Q: The starting design is a 63-residue minibinder against a bacterial NadR/Ttd14 AAA domain-containing protein.

The target: MFKLNSNLGLCGAHRTGKTTLAIAIASRLNIPFVRTTTSQVFAQLGLDPAEPMDFKTRLFVQNHVLDAAEQVWQNSAVPFVSDRTPIDMIAYTLADIQGKTEVDFDLLSQYIDRCFASTNQFFQNLAIIQPGIPLVYEDGKAALNAAYIEHINVLVIGLCRDSRLKANVFCNLRDTISLEIRILNILEYFGSI

The starting design: SIAQGQAYAQEILDDPDVDPDVKAYVQEKVDAGDEQYFDILSDADGIAEALLIAMLLYKASQQ

How does the binder sit?

A: Every structure and binding outcome here is a computed prediction, not a measurement. On binder helix 3, D39 and D43 form salt bridges with target R35 and R84, Q36 hydrogen-bonds to the backbone of target R35, and I40 rests against target F33 and R35. In the following loop, binder D45 pairs with target R15. On binder helix 4, E49 hydrogen-bonds to target T20, while L52, I53, L56 and L57 cover a target helix at T20, I23 and A24. Binder Q63 reaches target S27 and N30.

Q: Is the mutation D43N likely to make the binder stickier?

A: No, likely far less sticky. Binder D43 lies near the like-charged target D83 but pairs with target R35 and R84, and with asparagine the binder has no reliable placement. Since the two side chains are similar in size, the negative charge probably matters. The starting design remains the incumbent, the best so far, on which each new mutant is built.

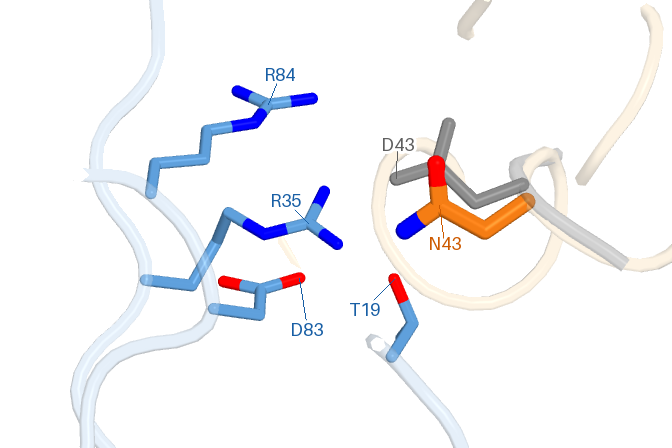
D43N overlaid on the earlier pose, with the old side chain gray, the new one orange and target T19, R35, D83 and R84 blue. Throughout, dashed lines are the polar contacts of just the one model drawn; the description keeps to bonds found in a majority of the models.

Q: Is I40Y a gain-of-affinity mutation?

A: No, predicted affinity falls sharply. Binder I40 fits against target F33 and R35, whereas the mutant finds no convincing docking position. The larger, rigid tyrosine may be the wrong shape for that spot.

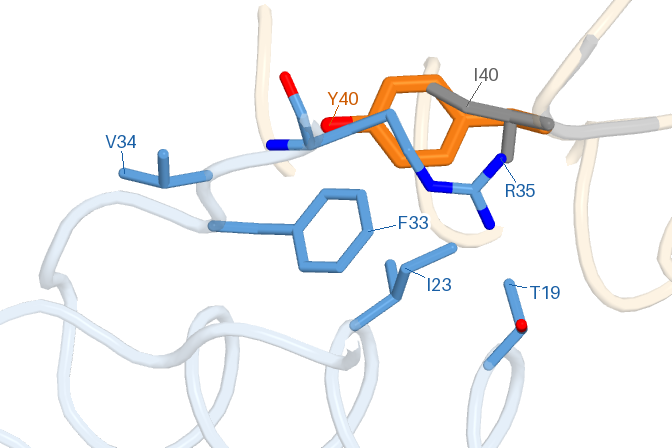
I40Y overlaid on the earlier pose, beside target T19, I23, F33, V34 and R35.

Q: Is the Q4E mutant a stronger binder than the incumbent?

A: Yes, it is predicted to be stronger and becomes the incumbent. Position 4, on binder helix 1, makes no lasting target contact as glutamine or glutamate. The mutation adds a negative charge, but the contacts don't explain the gain.

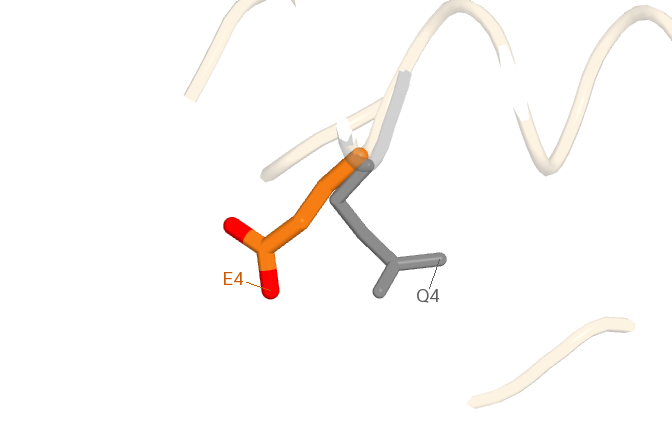
Q4E, with no target residue near enough to draw.

Q: Does A60K weaken or strengthen the association?

A: It greatly weakens the modelled association. A60, on binder helix 4, has no steady partner on the target, and with the long, positive lysine the binder's placement becomes uncertain. The contacts leave the cause open.

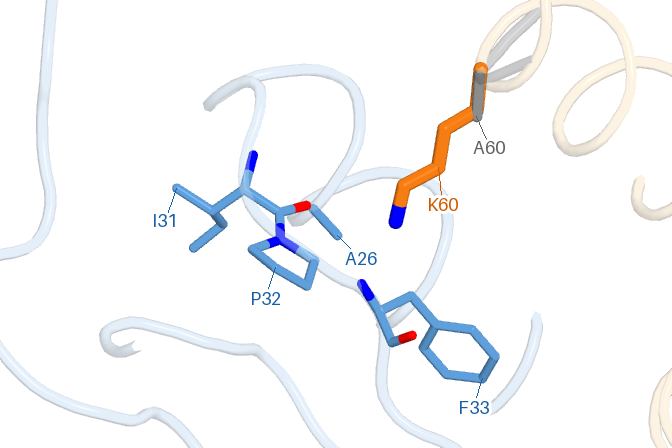
A60K overlaid on the earlier pose, near target A26, I31, P32 and F33.

Q: Is I53N likely to make the binder stickier?

A: No, likely much less sticky. Binder I53 lies against target T20, and no dependable complex emerges with asparagine. A polar amide is presumably a poor substitute for a branched hydrocarbon against this target helix.

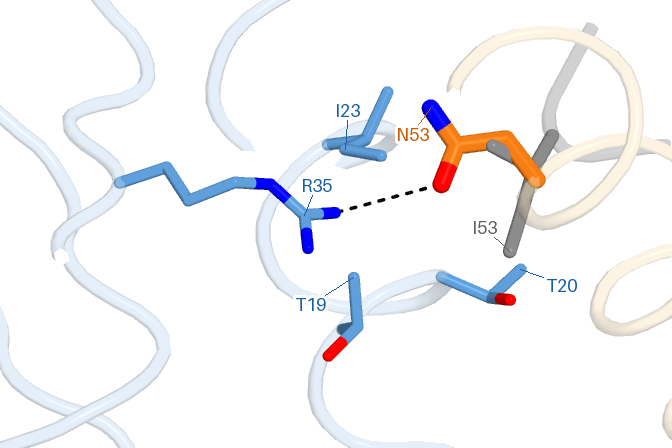
I53N with target T19, T20, I23 and R35.

Q: Does L52F bring a gain in affinity?

A: No, it brings a large predicted loss. Binder L52 also touches target T20, and the mutant has no well-defined binding mode. Both side chains are hydrophobic, which suggests that size or shape matters here.

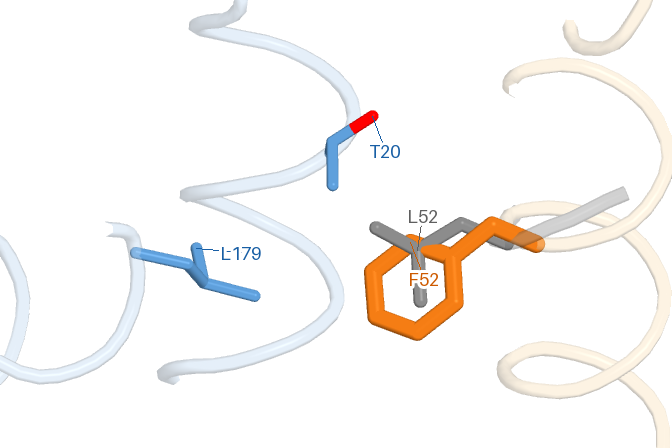
L52F with target T20 and L179.

Q: Is the double mutant I53H and K59H a stronger binder than the incumbent?

A: No, it is predicted to be far weaker. Beforehand, binder I53 presses on target T20 and binder K59 only grazes target S27; afterward, the binder cannot be placed with confidence. Losing isoleucine is a plausible cause, given I53N, but neither histidine is tested alone.

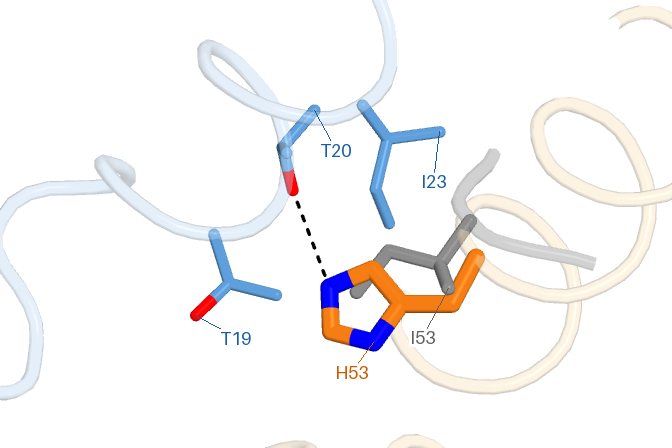
I53H with target T19, T20 and I23.

Q: Does I40R weaken or strengthen the association?

A: It weakens it severely in the prediction. The fit of binder I40 against target F33 and R35 gives way to an uncertain arrangement. Like tyrosine, arginine probably fails to match isoleucine's shape, and it would also put a positive charge near target R35.

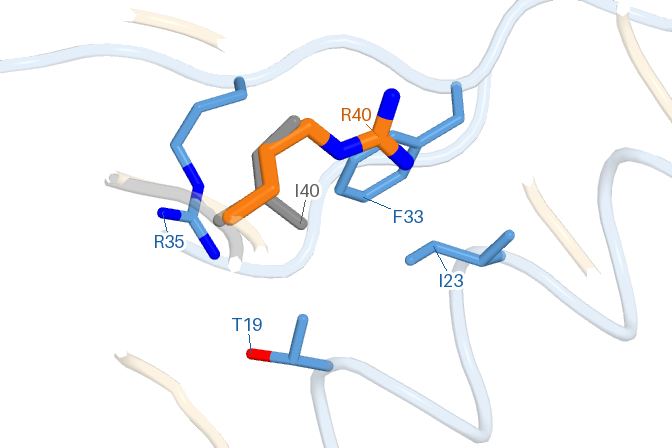
I40R overlaid on the earlier pose, beside target T19, I23, F33 and R35.

Q: Is D45E likely to make the binder stickier?

A: No, likely less sticky. In the binder's loop, aspartate and glutamate both touch target R15 and form a salt bridge with it, so the contacts don't account for the loss. Glutamate's extra methylene may make the same pairing harder to accommodate.

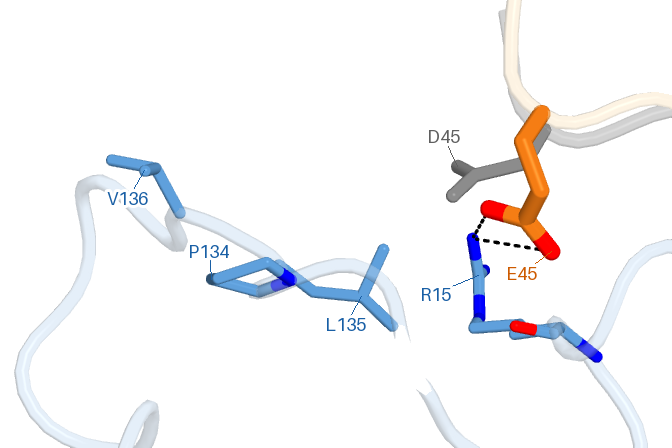
D45E with target R15, P134, L135 and V136.

Q: Is M55E a gain-of-affinity mutation?

A: Yes, predicted affinity improves greatly, and the incumbent now carries Q4E and M55E. Neither methionine nor glutamate at this site on binder helix 4 stays in contact with the target. New hydrogen bonds appear elsewhere, from binder Y8 to target E138 and from the backbones of binder S42 and A44 to target K141. The benefit may therefore be indirect, through a change in how the binder settles.

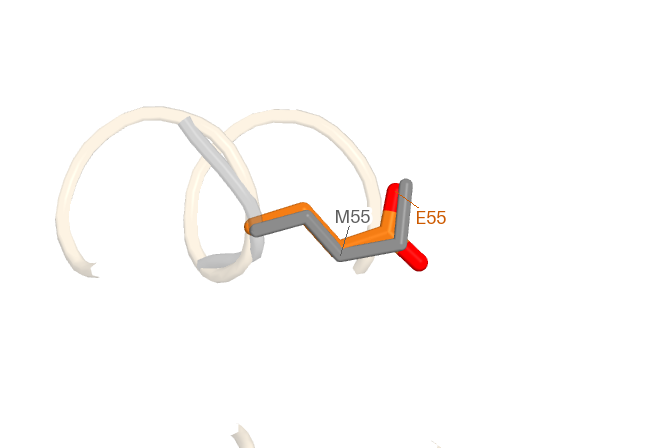
M55E, with no target residue close enough to show.

Q: Is the mutant with E49R and I53T a stronger binder than the incumbent?

A: No, it is expected to be far weaker. Binder E49 hydrogen-bonds to target T20 and binder I53 leans on the same residue, while the mutant has no trustworthy docked structure. One mutation reverses a charge and the other trims a hydrophobic side chain, so either or both could be responsible.

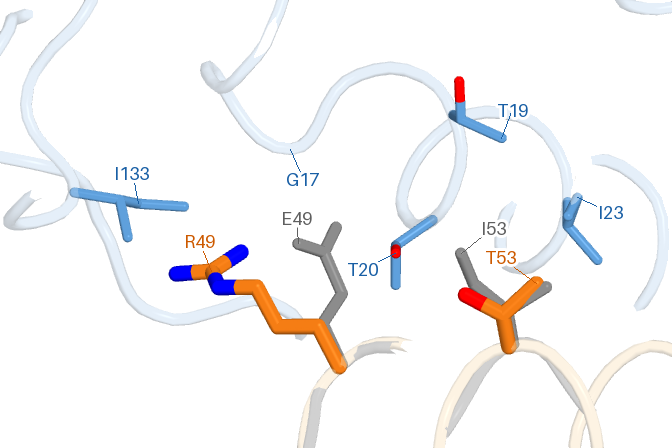
E49R and I53T overlaid on the earlier pose, near target G17, T19, T20, I23 and I133.

Q: Do I40V and E49L together weaken or strengthen the association?

A: They greatly weaken the computed association, leaving no clear bound arrangement. Valine shortens the binder side chain that meets target F33 and R35, and leucine cannot reproduce binder E49's hydrogen bond to target T20. Their effects can't be separated.

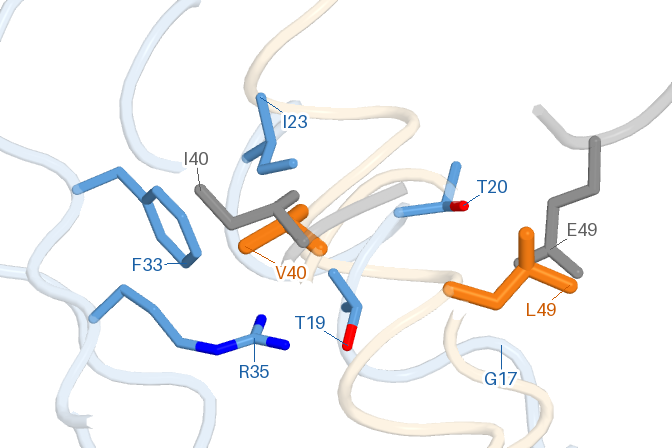
I40V and E49L overlaid on the earlier pose, near target G17, T19, T20, I23, F33 and R35.

Q: Are Y37F and A60K together likely to make the binder stickier?

A: Yes, likely stickier, and both join the incumbent. Position 37 on binder helix 3 loses a hydroxyl and has no persistent target contact either way. Unlike alanine, binder K60 reaches target A26, S27 and P32 and hydrogen-bonds to the backbone of target I31, as suits a long chain ending in an amine. Meanwhile, binder D39 loses touch with target T37, and binder D43 with target T19.

A60K fares badly without Y37F and M55E, so its effect seems to depend on the surrounding sequence. Neither new mutation can take sole credit.

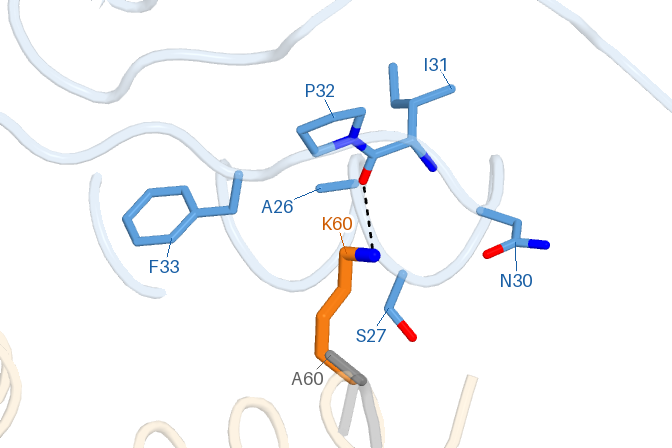
A60K with target A26, S27, N30, I31, P32 and F33.

Q: Is D39Y a gain-of-affinity mutation?

A: No, computed affinity drops steeply. Binder D39 forms salt bridges with target R35 and R84, and its backbone hydrogen-bonds to the former. With tyrosine, the docking is unresolved. A neutral ring probably cannot replace a carboxylate beside two arginines.

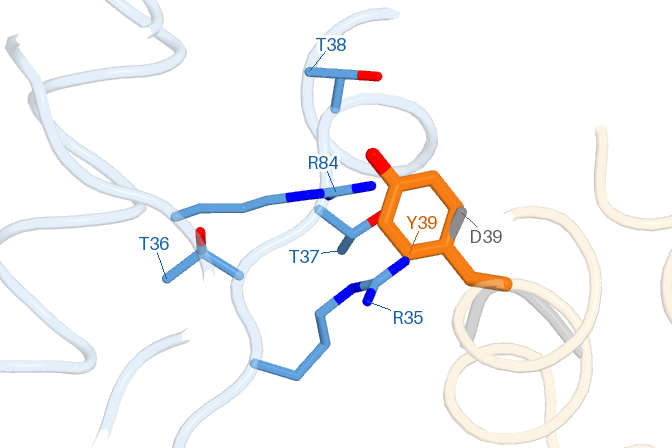
D39Y overlaid on the earlier pose, beside target R35, T36, T37, T38 and R84.

Q: On this incumbent, does D45E give a stronger binder?

A: No, it is again predicted to be weaker. Binder D45 now nestles against target R15, L135 and V136, with a salt bridge to R15 and a hydrogen bond to the V136 backbone. Glutamate keeps only the packing against target R15. The charge is unchanged, so aspartate's shorter reach appears to suit this site.

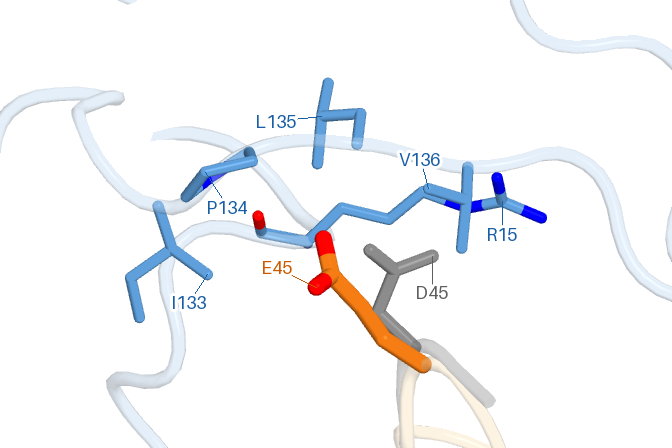
D45E with target R15, I133, P134, L135 and V136.

Q: Do L52F and K60N together weaken or strengthen the association?

A: They are predicted to weaken it greatly. Binder F52 still meets target T20 and adds target L179. Binder N60 touches and hydrogen-bonds to target S27, but lacks lysine's contacts with target A26, I31 and P32. Elsewhere, binder D43 regains target T19, binder D45 loses its hold on target V136, and binder Q63 loses its hydrogen bond to the backbone of target S27. L52F is already damaging alone in an earlier design, so the share due to K60N is unclear.

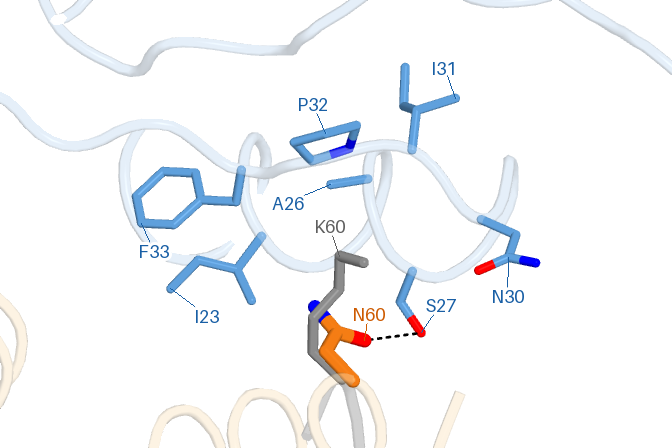
K60N with target I23, A26, S27, N30, I31, P32 and F33.

Q: Is A48P likely to make the binder stickier?

A: Yes, likely stickier, and this mutant becomes the incumbent. Neither alanine nor proline at binder position 48 holds a target contact, so the contacts offer no explanation. The site lies near the start of helix 4, where proline's restricted backbone is often tolerated and might help set the local shape.

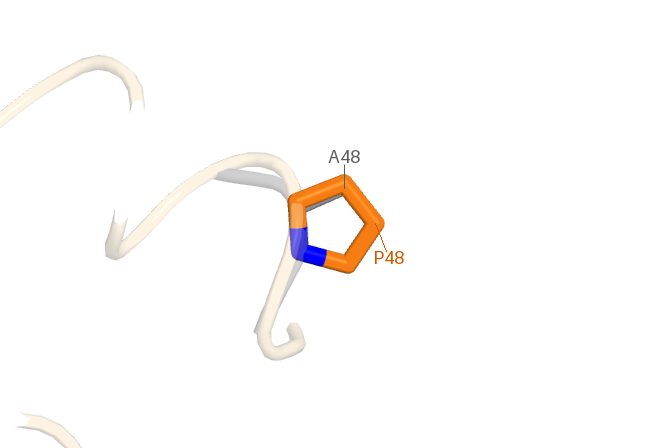
A48P, with no target residue within drawing distance.

Q: With A48P in place, does D39Y bring a gain in affinity?

A: No, predicted affinity is again far lower. Binder Y39 touches and hydrogen-bonds to target S39, but aspartate's salt bridges to target R35 and R84 are gone, along with its backbone hydrogen bond to R35. The neutral contact apparently does not make up for the charged pairing.

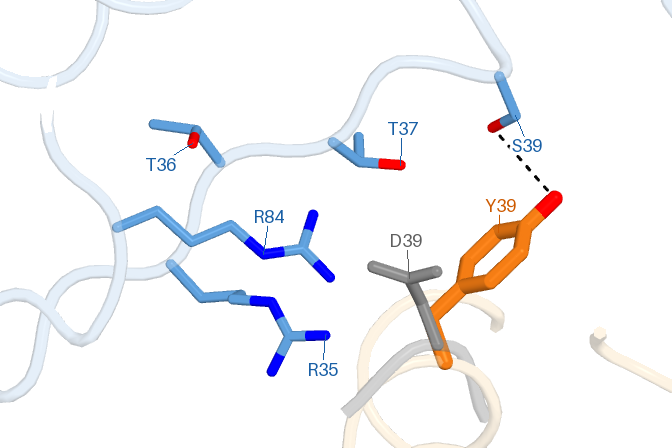
D39Y with target R35, T36, T37, S39 and R84.

Q: Which design is best overall?

A: The one carrying Q4E, Y37F, A48P, M55E and A60K. It is predicted to bind far better than the starting design, with a confidently modelled interface.

Its sequence: SIAEGQAYAQEILDDPDVDPDVKAYVQEKVDAGDEQFFDILSDADGIPEALLIAELLYKKSQQ

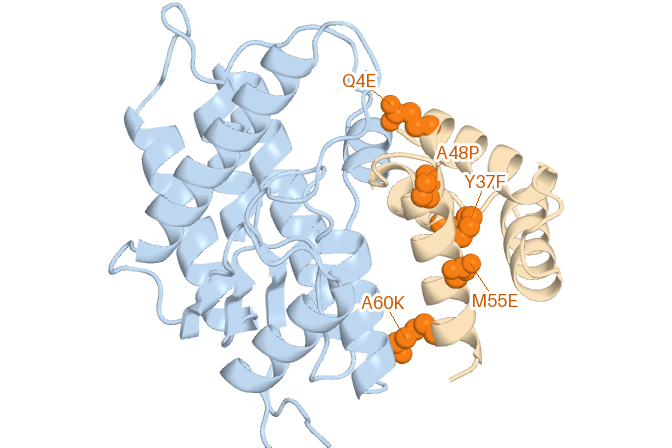
The whole final complex, with the target pale blue, the binder pale orange and the side chains that differ from the start as orange spheres.

Q: What does this target want from a binder?

A: The predictions favor acidic side chains facing its arginines: binder D39 and D43 for target R35 and R84, and the short binder D45 for target R15 and the V136 backbone. They also favor closely fitting aliphatic side chains, with binder I40 against target F33 and R35, and binder L52, I53, L56 and L57 along the target helix bearing T20, I23 and A24. Hydrogen bonds from binder Q36, E49 and Q63 complete the interface, though none is tested in isolation. Binder K60 extends it to the backbone of target I31, but is favored only alongside F37 and E55.

The predictions argue against removing the charge at binder positions 39 or 43, lengthening 45, putting bulkier residues at 40 or 52, or making 53 polar. They favor keeping that contact surface intact and seeking gains away from it, as with glutamate at binder positions 4 and 55 and proline at 48.